# Interface substitutions in a minibinder against ketosteroid isomerase

Target, ketosteroid isomerase from Bacteroidota: MENQIHNLIKKAYLAFNSRDISTALSTFHENVEWPKAFEGGYVNGHKEIREYWTRQWTEINAIVEPISIIEISKQKYEVKLHQLVKDLQGEILFDGIIKHIFTVKDNLLSRMDIELD

Starting minibinder: ESRRERDRRAEAELVRFLLFFVRLNPDGEYYEWLKKLVFAFARQFPPRVVDAAIESFKREVEARGIPLSFARAVFRLLEEYQ

A model of the two together, with the target as the first chain:
């Protein structure tokens, strides 16, 4: 069974994979907290996410494909996904299964946390 | 493909991963996060491959003239992994 948040998460991933920043941001709360996967720390809000993703794409090409989306508690969703990251020469930098934990606020994605394994 | 060939390919992937992190985090910011990432990736490989990759990484840092300040965080976490 899918719900509104399920579809919101799918929309965010599809937008990211197509480099459609505006559509991805439309799924995010204005105060969203987003991790810098390979750098550490977080960026906050739509402006910082746009700047971070734009910069990140000058270094790598990444595709994220959700395998499952499960509500694990009120306002929290676990996404199991396959992530493939290549450098700009096409060499694999990361290829594996990871988890994203989304926190929801006001029916928008307000935080993502990466869980390894 | 032989075990030796598979090991060499795996070693190269791990070295590429380590060099990528040196470039992104030259001063070792967010060391605990970097440690989690490197350990999660490294444990997918046999210990012999990890040991070889660490030695190859040290040689690459030297050969490429990468400043030790850039590589210090990665060297430190590799010592902890072993």

All structures and changes in binding described here are predictions, not measurements.

## The helix faces opposite target A37, F38 and F94

The first variant carries W33E in helix 2 of the binder. W33 hydrogen-bonds to the backbone of target A37 and lies against target A37, G40, I114 and L116. Swapping in glutamate is predicted to leave an about equally good binder, so the starting design remains the baseline, the best design so far and the parent of the next variant.

E33 still touches target G40 and hydrogen-bonds to the backbone of target G41. Binder L34 picks up target F38, E39 and G40, while binder F21 loses target F38. The new contacts may offset the loss of the indole's hydrophobic packing.

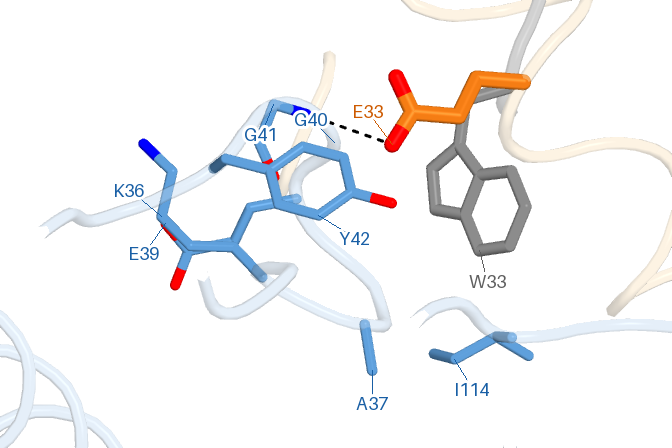
W33E near target A37, G40, G41 and I114, with the old side chain in gray, the new one in orange and target residues in blue. Only one of the repeated predictions is pictured each time, with dashes for its possible hydrogen bonds; the description keeps to bonds found in a majority of the models.

F21W and E29L are made together. In binder helix 1, F21 rests on target F38, while the binder's loop residue E29 only grazes target E39. The predicted verdict on binding is much worse, and the pair is dropped. The variant cannot be placed reliably on the target. Tryptophan may be too bulky beside target F38, but its effect cannot be separated from that of E29L.

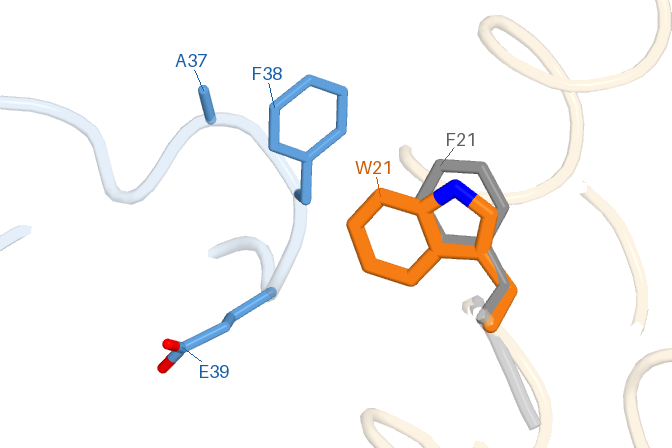
F21W overlaid on the baseline pose, with target A37, F38 and E39.

F17W enlarges a helix 1 residue of the binder that sits against target F94. Set against the baseline, this variant is computed to bind far less well, and F17 stays. No dependable model of the complex emerges. One reading is that the space beside target F94 accepts a phenyl ring but not the wider indole.

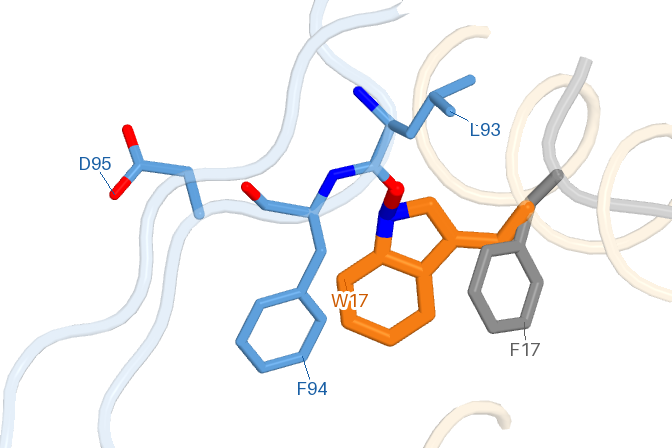
F17W beside target L93, F94 and D95.

## The acidic contacts and the aromatic patch

R43L replaces the arginine in binder helix 2 that forms a salt bridge with target D117. Putting leucine here is expected to give a much weaker binder, so R43 is retained. The variant's binding mode is uncertain. Leucine is shorter and uncharged and cannot pair with a carboxylate, which makes the missing salt bridge the likely cause.

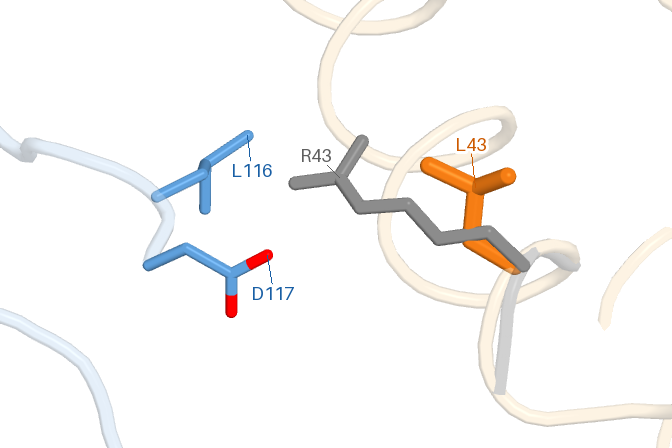
R43L overlaid on the baseline pose, with target L116 and D117.

R16W and F21V both fall in binder helix 1. R16 lies along target E91, forms a salt bridge with it and hydrogen-bonds to the backbone of target I92, while F21 touches target F38. The computed verdict is a large loss of binding, and neither substitution is kept. The prediction does not settle on a bound arrangement. Tryptophan removes the charge and valine may fall short of target F38, so either or both could be responsible.

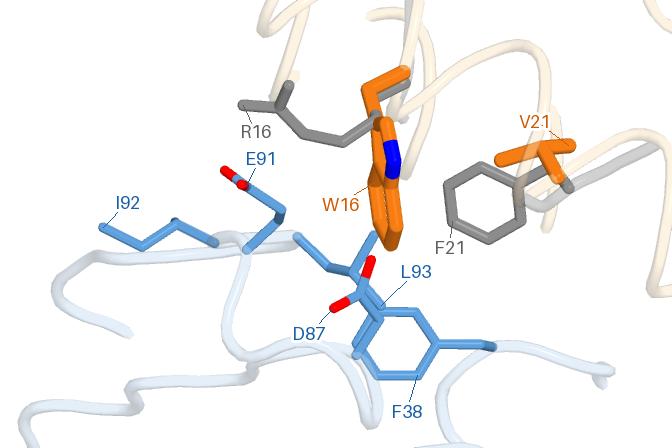
R16W and F21V overlaid on the baseline pose, with target F38, E91 and I92.

F41Y adds a hydroxyl to the ring in binder helix 2 that meets target F94. Compared with the baseline, its predicted binding is superior, and the variant becomes the new baseline. Y41 meets target F94 as the phenylalanine does, so the contacts do not explain the gain. Possibly the hydroxyl suits the polar backbone of the nearby target strand.

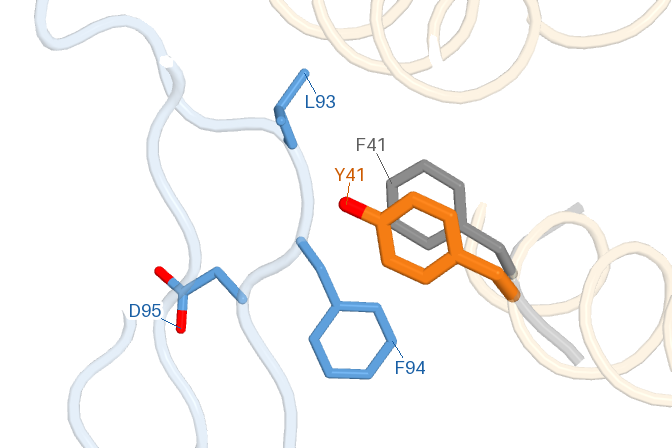
F41Y beside target L93, F94 and D95.

R23M changes the residue in binder helix 1 that forms a salt bridge with target E59. With methionine swapped in, the design is modelled as a far weaker binder and is set aside. No trustworthy placement on the target is found. Methionine is long and flexible like arginine but neutral, which suggests that charge is what matters here.

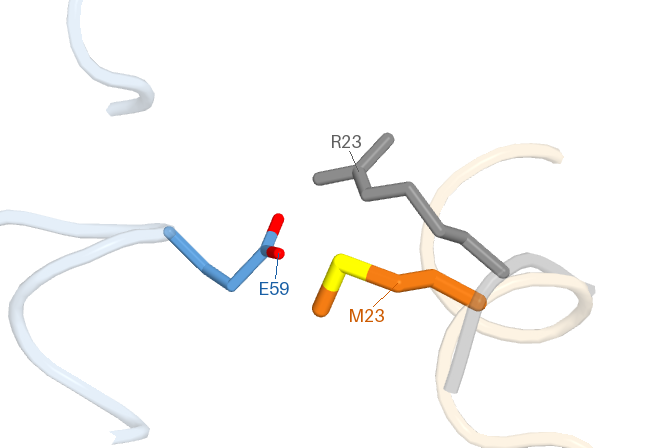
R23M overlaid on the baseline pose, with target E59.

N25S shortens a binder loop residue that hydrogen-bonds to the backbone of target F38. The verdict is that predicted binding holds steady, and the baseline keeps N25. S25 has no consistent contact with the target, and binder L24 also loses its contact with target F38. Both interactions appear dispensable in this setting.

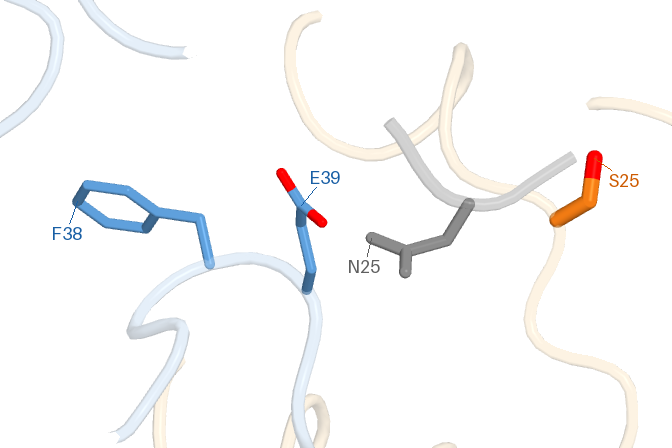
N25S beside target F38 and E39.

R16E and Y41V alter one residue in each of the binder's contacting helices. R16 pairs with target E91 and bonds to the backbone of target I92, and Y41 leans on target F94. Against the baseline, computed binding is far inferior, so both substitutions are discarded. The complex is too uncertain to read contacts from. Glutamate would be expected to repel target E91, and valine gives up the aromatic ring beside target F94, but the share of each is unknown.

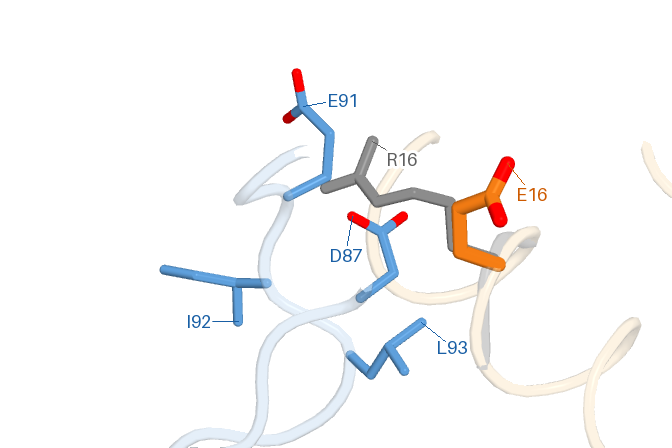
R16E overlaid on the baseline pose, with target D87, E91, I92 and L93.

F21M and R23K are combined in binder helix 1, where F21 contacts target F38 and R23 pairs with target E59. Swapping in both is predicted to make a much stronger binder, and they join F41Y in the baseline.

M21 still contacts target F38, and K23 keeps the salt bridge to target E59. With the same partners as before, the contacts alone do not account for so large a gain. Flexible methionine may fit the target ring better than phenylalanine does, or lysine may position the charge better. Neither substitution is tested alone, so the credit belongs to the pair.

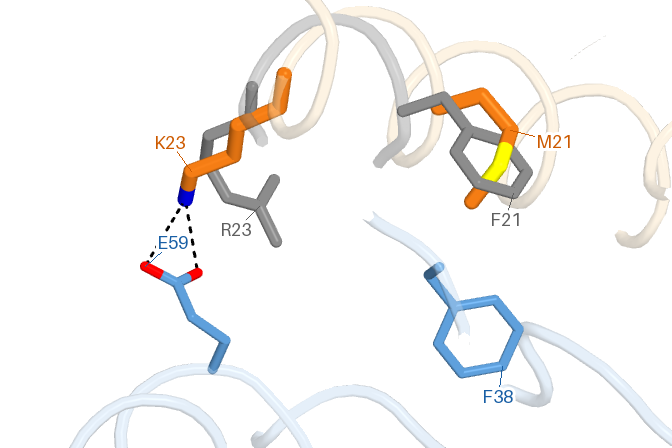
F21M and R23K with target F38 and E59.

## Helix 2 and the surface around target L116

L37W places a larger side chain in binder helix 2, where leucine touches target F38 and L116. The modelled verdict is essentially unchanged binding, and L37 stays. W37 keeps both partners, extends to target A37, F94, I98 and I114, and hydrogen-bonds to the backbone of target A37. Meanwhile, binder N25 loses its bond to the backbone of target F38. That bond looks dispensable in N25S, so a cost of fitting in the large ring may better explain why the wider contact brings no gain.

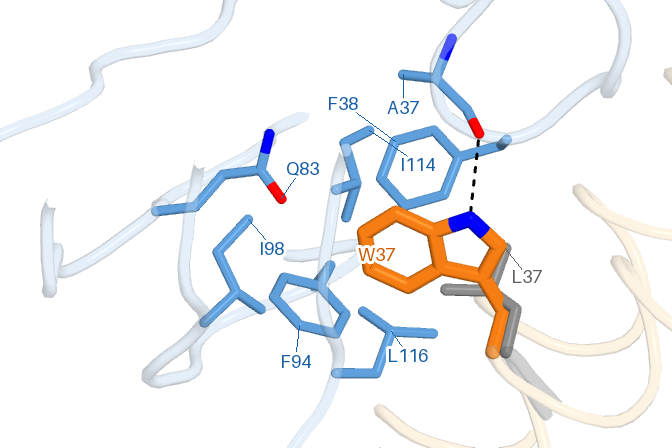
L37W among target A37, F38, F94, I98, I114 and L116.

A40F lies about one turn further along binder helix 2, where the alanine methyl touches target L116. Set against the baseline, the variant is predicted to bind better, and A40F is carried forward. F40 retains target L116 and also reaches target F94 and I98. The ring probably covers hydrophobic surface on the target's strands that alanine is too small to bury.

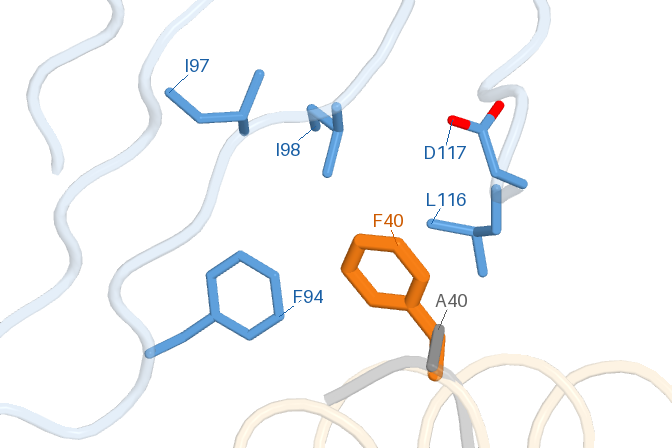
A40F with target F94, I98 and L116.

K36A trims a lysine in binder helix 2 that only brushes target L116. Alanine here is expected to leave an equally good binder, so the baseline is unchanged. A36 makes similarly marginal contact with target L116, and binder F40 loses its contact with target F94. The lysine's length and charge seem to contribute little to the interface.

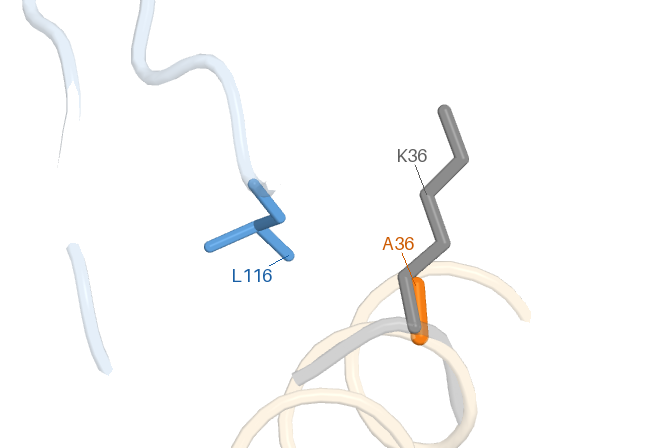
Binder K36A beside target L116.

## The binder loop and the helix 1 edge by target I92

Y30H changes a binder loop residue whose ring lies over target G40 and G41. The computed verdict on binding is steady, and Y30 is retained. H30 covers the same two glycines. Glycine leaves the backbone exposed, and either flat ring can plausibly rest on it.

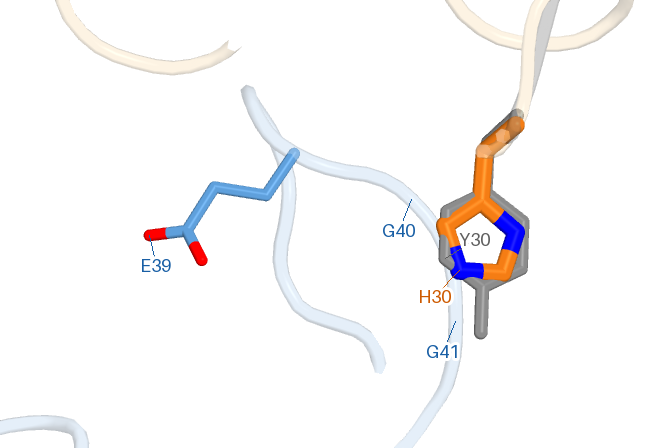
Y30H beside target E39, G40 and G41.

R16G removes the side chain in binder helix 1 that pairs with target E91 and hydrogen-bonds to the backbone of target I92. Relative to the baseline, predicted binding is far inferior, and R16 stays. G16 makes no lasting contact with the target, and the binder shifts position. As the only substitution in this variant, it supports the idea that R16 anchors the binder, although glycine may also destabilize the helix.

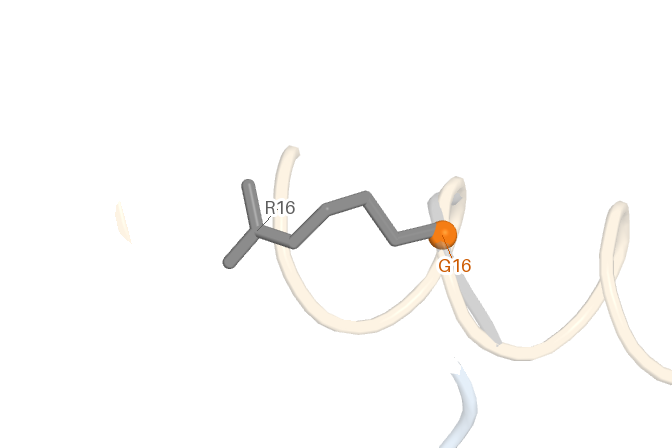
R16G, with the baseline binder overlaid on the variant's pose.

N25H and Y30N are paired in the binder loop, where N25 bonds to the backbone of target F38 and Y30 covers target G40 and G41. Swapping in both is predicted to leave binding about as strong, and neither is adopted.

H25 preserves the backbone bond and touches target E39. N30 touches target G40 and hydrogen-bonds to the backbone of target E39, while binder F17 loses a contact with target L93. The loop appears able to trade ring packing for a polar contact at little cost.

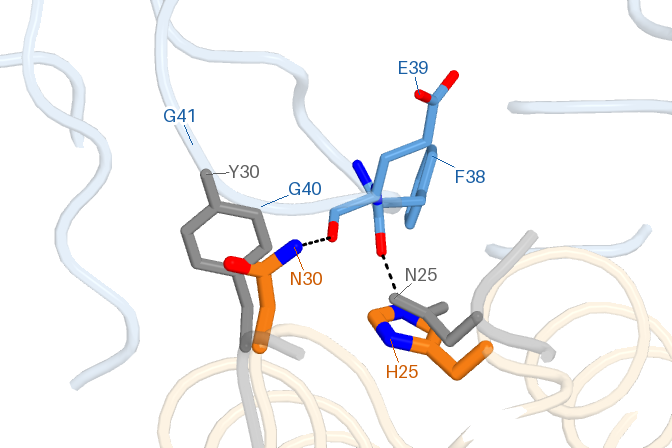
N25H and Y30N with target F38, E39, G40 and G41.

E13R reverses the charge of a residue in binder helix 1 that rests against target I92. The predicted verdict is no real change in binding, so E13 remains. R13 rests against the same isoleucine. Elsewhere, binder F17 gains target F38, and binder Y41 touches target L93 and hydrogen-bonds to its backbone, without an evident benefit. The contact at position 13 probably relies on the aliphatic stem that glutamate and arginine share.

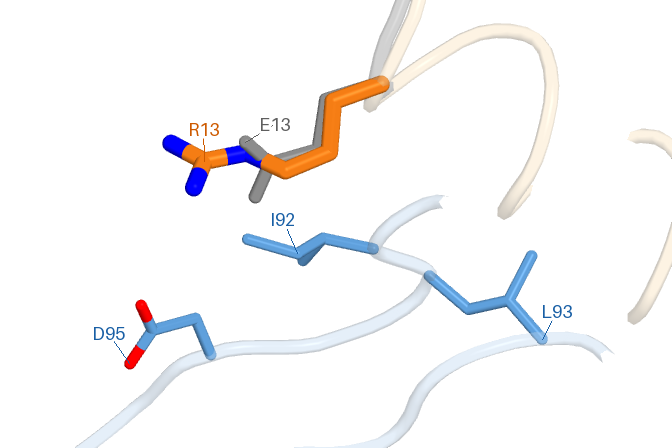
E13R with target I92, L93 and D95.

## The interface as a whole

The best design overall carries F21M, R23K, A40F and F41Y. It is predicted to bind far better than the starting design, and its interface is modelled with confidence.

Final minibinder: ESRRERDRRAEAELVRFLLFMVKLNPDGEYYEWLKKLVFFYARQFPPRVVDAAIESFKREVEARGIPLSFARAVFRLLEEYQ

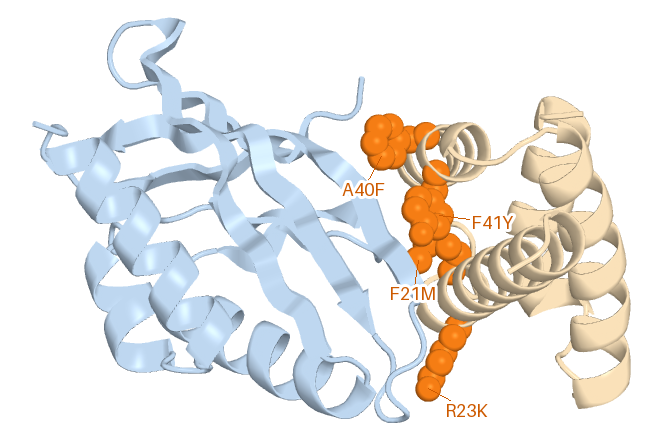
The whole final complex, with the target in pale blue, the binder in pale orange and the side chains that differ from the start as orange spheres.

The predictions favor a hydrophobic center built from both contacting helices. On helix 1, binder F17 meets target L93 and F94, binder F20 (never varied) meets target F38, I60 and L93, and binder M21 meets target F38. Methionine at 21 is favored as part of a pair with lysine at 23. On helix 2, the preference is for phenylalanine at 40, spanning target F94, I98 and L116, and tyrosine at 41, which touches target F94 and in the final model hydrogen-bonds to the backbone of target D95.

Around that center, the predictions favor positive side chains opposite the target's carboxylates: binder R16 for target E91, binder K23 for target E59 and binder R43 for target D117. Every variant that removes one of these charges is predicted to bind far worse. Tryptophan at binder position 17 is also best avoided, as is F21W together with E29L. Binder positions 13, 25, 30, 33, 36 and 37 tolerate the substitutions tried, and extra contacts there do not by themselves improve predicted binding.